A nanobody against a Thiovulum regulator

A tyrosine near the end of a helix, with two glutamates just before it, marked this site on a putative transcriptional regulator from Thiovulum sp. ES. The sequence used may be a single domain of that protein.

The target: MEQKEAKNEENLVKKTCRELGITQKELAEYFGVTPKAVSNWATQKHKLPTNFYFLIDLIKTQRKYNSLMNAINNH

The starting nanobody: QVQLVESGGGLVQPGRSLRLSCAASGYPGPILAWAWYRQAPGKQRELVASIYIGGSTNYADSVKGRFTISRDNGKNTVYLQMNSLKPEDTAVYYCNVDRSNYWGQGTQVTVSS

Numbering ran sequentially along each chain, without an antibody scheme. All structures and outcomes were computed, with each effect judged by comparing predicted interfaces, and nothing was measured.

That tyrosine was the target's Tyr30, and the glutamates were Glu26 and Glu29. The binder's CDR2 loop met this helix, while CDR1 and CDR3 reached another, running from the target's Leu55 to Asn73. Each round mutated the working design, the best nanobody so far, and was compared with it.

The first round combined p.Tyr27Met, p.Gly54Thr and p.Tyr102Ala, and predicted binding was reduced. The binder's Tyr27 had hydrogen-bonded to the target's Gln62 and Asn66, Gly54 had made a backbone hydrogen bond with the target's Tyr30, and Tyr102 had rested on the target's Tyr65 and Met69. The mutant could not be placed reliably, and no single mutation could be blamed.

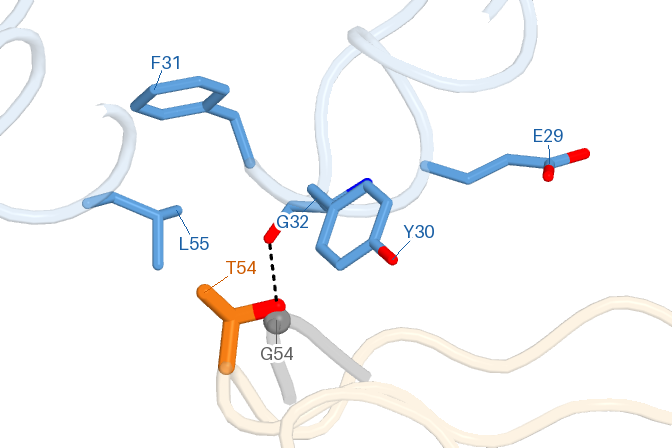
The p.Gly54Thr site near the target's Tyr30, with the old residue in gray, the new one in orange and target residues in blue. Here and below, any dashes link polar atoms that lie close in one sampled model; some don't hold up in repeat predictions, and the text doesn't count them.

Next, p.Ser100Met in CDR3 was predicted to be tolerated. Serine had touched only the target's Asn66, whereas the longer, greasier methionine also reached Tyr65 and Met69. Elsewhere the binder's Pro28 lost a backbone hydrogen bond to the target's Gln62. With no net benefit, serine stayed.

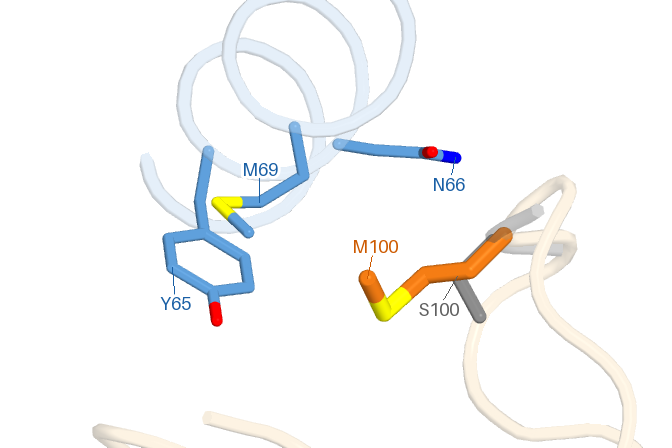
The p.Ser100Met mutation with the target's Tyr65, Asn66 and Met69.

In CDR1, p.Pro28Glu brought a predicted loss. Proline had lain against the ring of the target's Tyr65, and with glutamate no dependable pose emerged. A flexible, charged residue may have been a poor substitute for one that stiffened the loop and offered a nonpolar face.

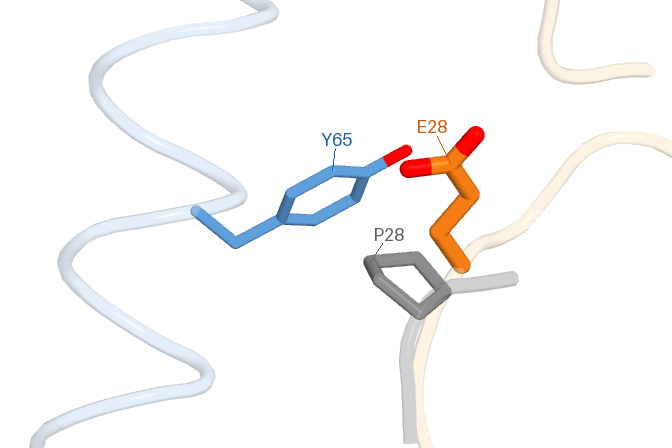
The p.Pro28Glu mutation beside the target's Tyr65.

With p.Ala33Arg, also in CDR1, predicted binding was improved, and this became the working design. Alanine had only grazed the target's Tyr30, and arginine found no consistent partner on the target. The binder's Asp98 settled against the target's Gln62 while other contacts lapsed, so any benefit was probably indirect.

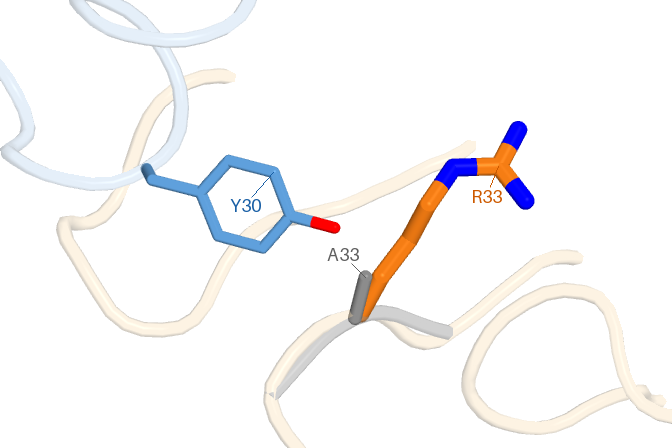
The p.Ala33Arg mutation near the target's Tyr30.

Together, p.Tyr27Glu, p.Pro30Met and p.Asn58Asp were predicted to be severely damaging. In the binder, Tyr27 and Pro30 had both engaged the target's Gln62, and Asn58 had hydrogen-bonded to the target's Glu29. Putting an aspartate beside that glutamate might have caused repulsion, but the mutant had no trustworthy pose and the effects could not be separated.

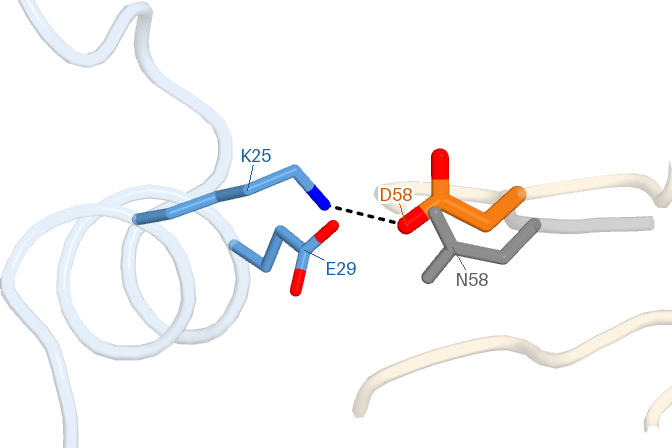
The p.Asn58Asp mutation with the target's Lys25 and Glu29.

The p.Asp98Tyr mutant, altered in CDR3, was predicted to bind worse. Aspartate had sat against the target's Gln62 and hydrogen-bonded to it, while tyrosine merely brushed Asn66. The binder's neighbouring Arg99 also lost its salt bridge to the target's Glu26, suggesting that the bulky ring disturbed the loop.

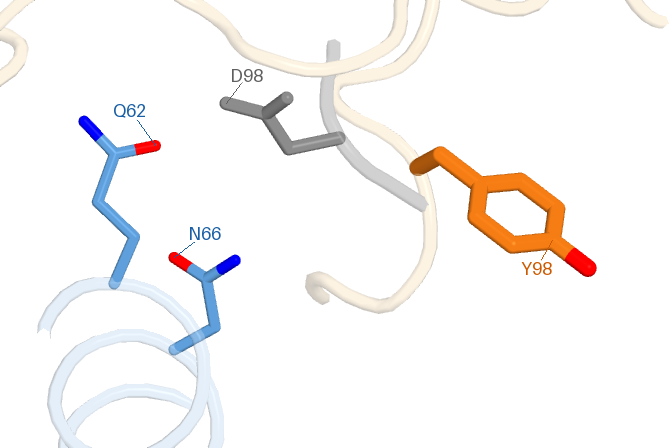
The p.Asp98Tyr mutation with the target's Gln62 and Asn66.

In CDR2, p.Ser56Thr gave a predicted gain and was carried forward. Both residues leaned on the target's Glu29 and hydrogen-bonded to its backbone, so the contacts did not explain the difference. Threonine keeps the hydroxyl and adds a methyl group, which perhaps steadied the same interaction.

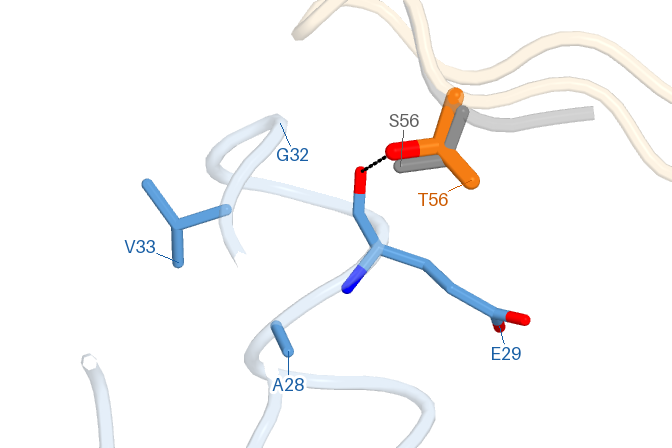
The p.Ser56Thr mutation with the target's Ala28, Glu29, Gly32 and Val33.

Predicted binding was sharply reduced by p.Leu32Phe. This CDR1 leucine had nestled among the target's Tyr30, Leu58 and Ile59, a hydrophobic patch shared by both helices. Phenylalanine is also hydrophobic, yet it left the binder without a credible placement. The larger, flat ring probably did not fit.

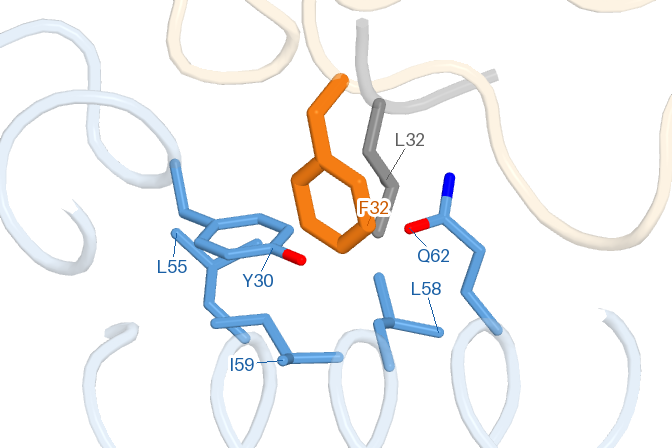
The p.Leu32Phe mutation amid the target's Tyr30, Leu55, Leu58, Ile59 and Gln62.

After p.Ile53Val in CDR2, predicted binding was essentially unchanged. Valine, one carbon smaller, met the target's Leu55 as isoleucine had, so that carbon seemed to add little. The working design kept isoleucine.

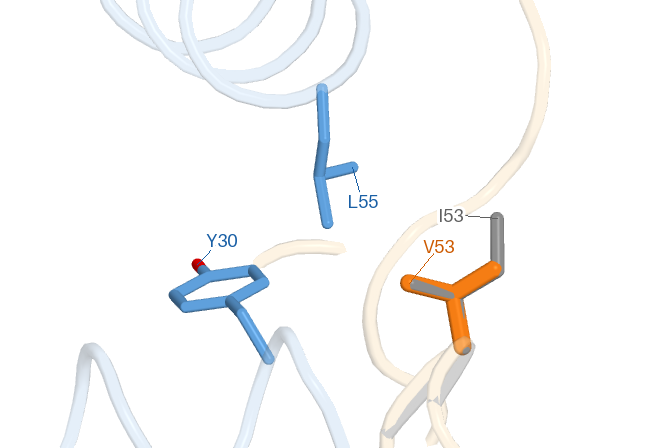
The p.Ile53Val mutation with the target's Tyr30 and Leu55.

A round of p.Tyr52Gly, p.Asn58Ser and p.Arg99Phe produced a large predicted loss. The binder's Tyr52 had hydrogen-bonded to the target's Glu26 and Glu29 and lain against Tyr30. Binder residues Asn58 and Arg99 had served the same glutamates, through a hydrogen bond and a salt bridge respectively. Replacing all three probably stripped the acidic patch of its partners, and the binder could no longer be positioned with confidence.

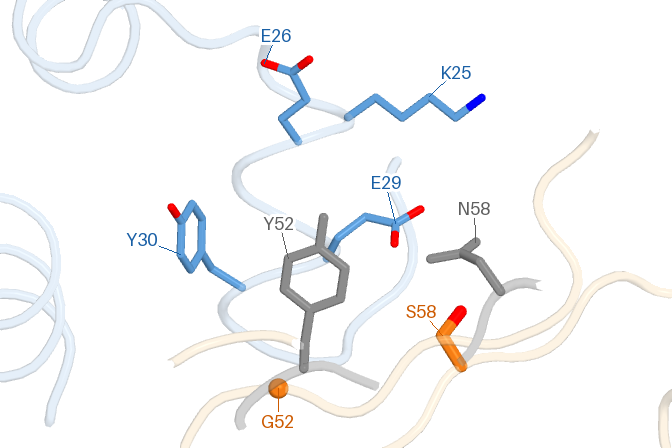
The p.Tyr52Gly and p.Asn58Ser mutations with the target's Lys25, Glu26, Glu29 and Tyr30.

At the end of CDR3, p.Tyr102Leu was predicted to be tolerated, and it was not adopted. Tyrosine had hydrogen-bonded to the target's Tyr65 and touched Met69, whereas leucine only skimmed Asn73. The binder's Tyr27 came to rest on the target's Tyr65, which may have compensated.

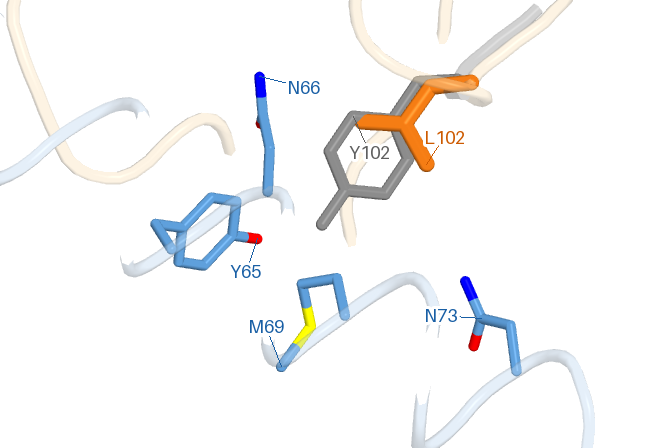
The p.Tyr102Leu mutation with the target's Tyr65, Asn66, Met69 and Asn73.

Back in CDR1, p.Gly29Leu was predicted to be advantageous and joined the working design. Glycine had made no lasting contact, but leucine lay across the target's Thr61, Gln62 and Tyr65. Covering this stretch of helix with a nonpolar side chain apparently outweighed the loss of contact between the binder's Pro30 and the target's Leu58.

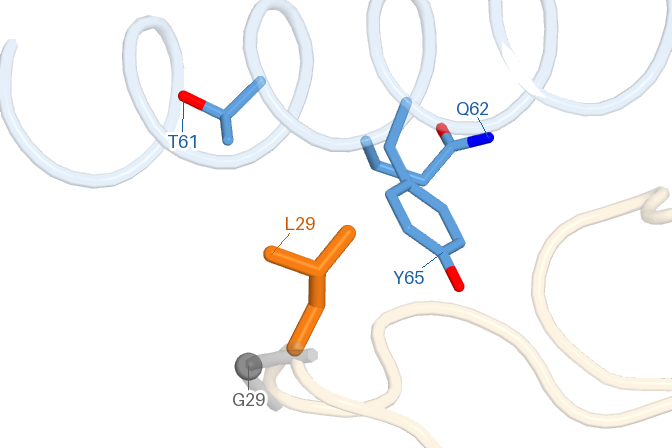
The p.Gly29Leu mutation with the target's Thr61, Gln62 and Tyr65.

On this updated design, p.Ile53Val again left predicted binding about the same. Either side chain now made only glancing contact with the target's Tyr30 and Leu55, and isoleucine remained.

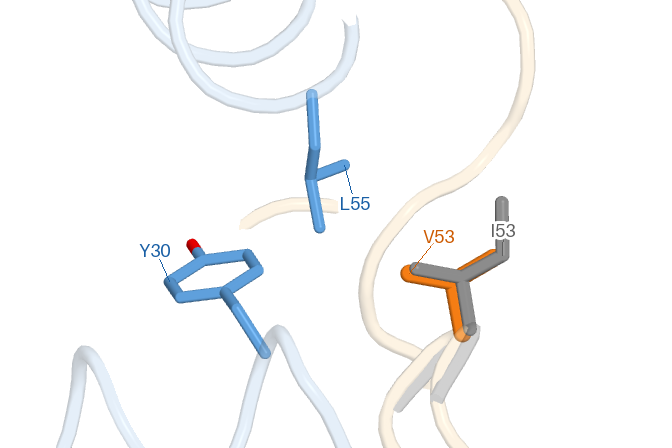
The p.Ile53Val mutation on the updated design, near the target's Tyr30 and Leu55.

The mutant carrying p.Tyr52His, p.Arg99Asn and p.Ser100Gln was predicted to bind much worse. The binder shifted, and histidine sat against the target's Phe31 and Gly32, bonding to the backbone of Glu29 in place of the glutamate side chains. Asparagine lost the salt bridge to the target's Glu26, and glutamine, like serine, scarcely reached Asn66. The backbone bond from the binder's Gly54 to the target's Tyr30 also went. A weakened hold on the glutamates plausibly let the binder slide, though no mutation was isolated.

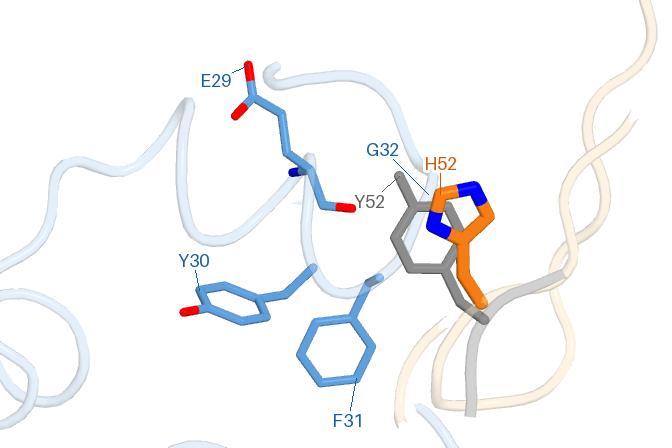
The p.Tyr52His mutation, with the old binder laid onto the new pose, beside the target's Glu29, Tyr30, Phe31 and Gly32.

With p.Asp98Glu came a predicted loss. Glutamate kept the charge and still hydrogen-bonded to the target's Gln62, but the backbone bonds that aspartate had made to Gln62 and Asn66 disappeared. Taken with the tyrosine result, this suggested that the position suited a short side chain.

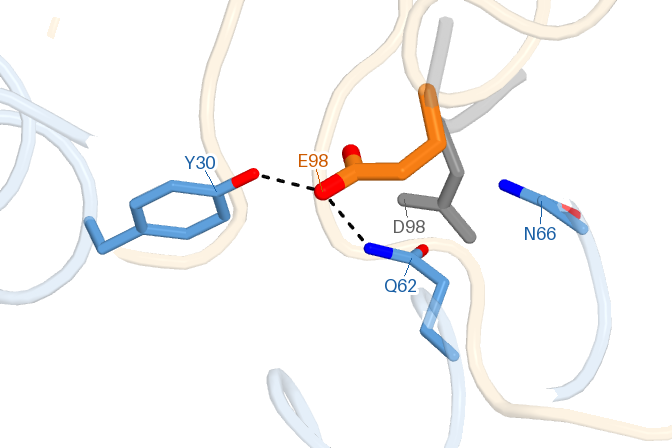
The p.Asp98Glu mutation with the target's Tyr30, Gln62 and Asn66.

Predicted binding was reduced by p.Pro28Ile. Isoleucine touched the target's Tyr65 just as proline had, so the contacts offered no explanation. Since both a charged and a nonpolar replacement had fared worse, proline's restraint on the backbone may have been what mattered.

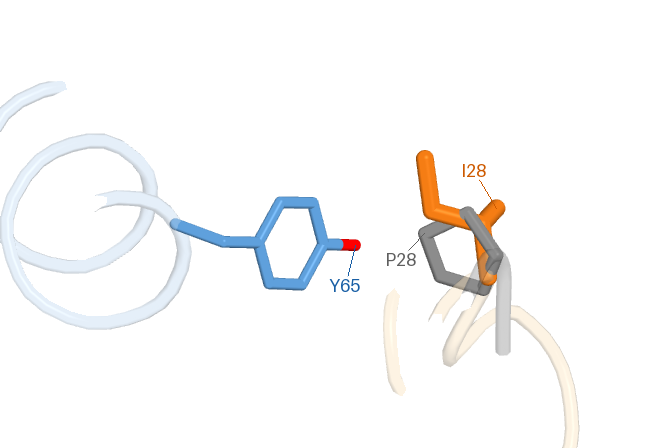
The p.Pro28Ile mutation beside the target's Tyr65.

The combination of p.Tyr27Asn, p.Leu29Ile and p.Ser100Met improved predicted binding, and all three were kept. Asparagine gave up the tyrosine's contact with the target's Tyr65, and isoleucine also left Tyr65 while staying on Thr61 and Gln62. Methionine spread over the target's Tyr65, Asn66 and Met69, so CDR3 may have taken over surface vacated by CDR1. Methionine alone had been neutral on an earlier design, however, and the gain belonged to the set.

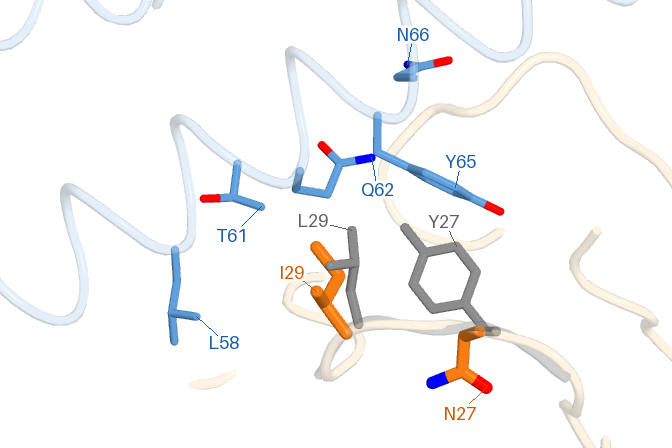
The p.Leu29Ile and p.Tyr27Asn mutations with the target's Leu58, Thr61, Gln62, Tyr65 and Asn66.

For p.Ile53Leu, the predicted loss was large. Isoleucine had lightly touched the target's Tyr30 and Leu55, and leucine lightly touched Leu55 alone, too small a change to explain the result. Isoleucine and the tolerated valine both branch next to the backbone, unlike leucine, and that shape may have supported CDR2.

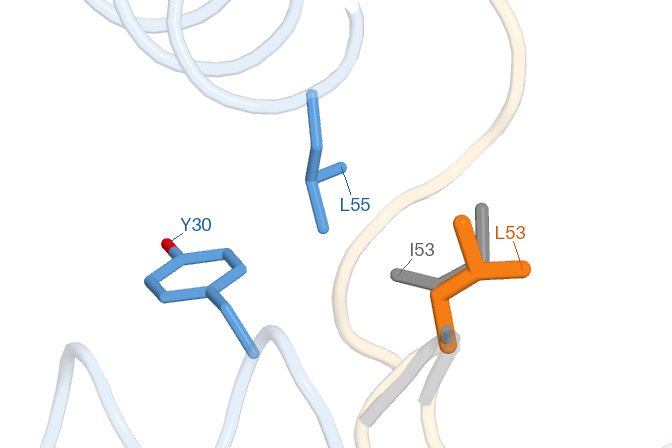
The p.Ile53Leu mutation with the target's Tyr30 and Leu55.

The single mutation p.Tyr52Lys was predicted to be highly damaging. Lysine formed a salt bridge with the target's Glu29 and still touched Tyr30, but it lost tyrosine's hold on Glu26. The binder's Asn58 and Arg99 also lost their bonds to the glutamates. Opposite charge was evidently insufficient, and the rigid ring with its hydroxyl had probably organized the whole network.

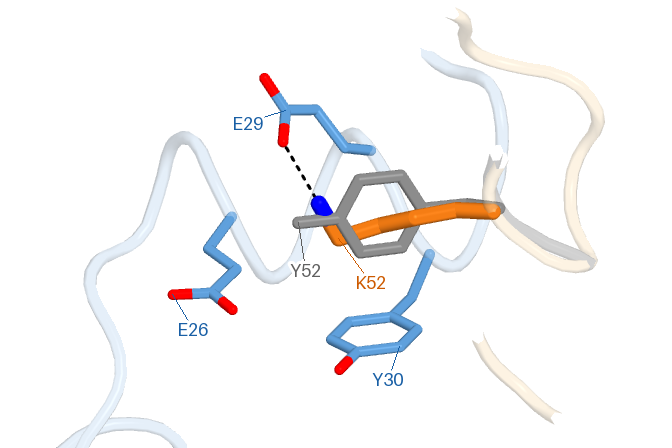
The p.Tyr52Lys mutation with the target's Glu26, Glu29 and Tyr30.

The best design overall therefore carried p.Tyr27Asn, p.Gly29Ile, p.Ala33Arg, p.Ser56Thr and p.Ser100Met relative to the start. It was predicted to bind far better than the starting nanobody, with a confidently modelled interface.

Its sequence: QVQLVESGGGLVQPGRSLRLSCAASGNPIPILRWAWYRQAPGKQRELVASIYIGGTTNYADSVKGRFTISRDNGKNTVYLQMNSLKPEDTAVYYCNVDRMNYWGQGTQVTVSS

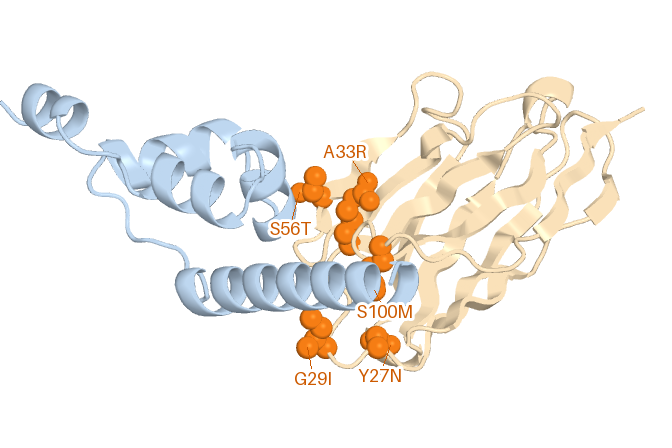
The whole final complex, with the target in pale blue, the binder in pale orange and the side chains that differ from the start as orange spheres.

What the predictions favored at the target's Glu26, Glu29 and Tyr30 was a precise polar network. The binder's Tyr52 spanned all three, Arg99 paired with Glu26, and Asn58 and Thr56 held Glu29. The binder's Gly54 added a backbone bond to the target's Tyr30, although Gly54, Asn58 and Arg99 were never mutated alone. Beside this network, the hydrophobic patch at the target's Tyr30, Leu58 and Ile59 suited the binder's Leu32.

Along the other helix, the predictions favored a branched nonpolar side chain at binder position 29 over the target's Thr61 and Gln62, proline at position 28 against Tyr65, and a short aspartate at position 98 beside Gln62. Methionine at binder position 100 covered the target's Tyr65, Asn66 and Met69, but featured in a gain only alongside other mutations. Arginine was preferred to alanine at position 33 despite lacking a steady contact.

The changes to avoid in the binder, by these predictions, were replacing Tyr52 or Pro28, enlarging Leu32 or Asp98, and putting leucine at position 53, where isoleucine or valine served. Even substitutions that looked conservative could be costly, because this site appeared to select for side-chain shape as well as chemistry.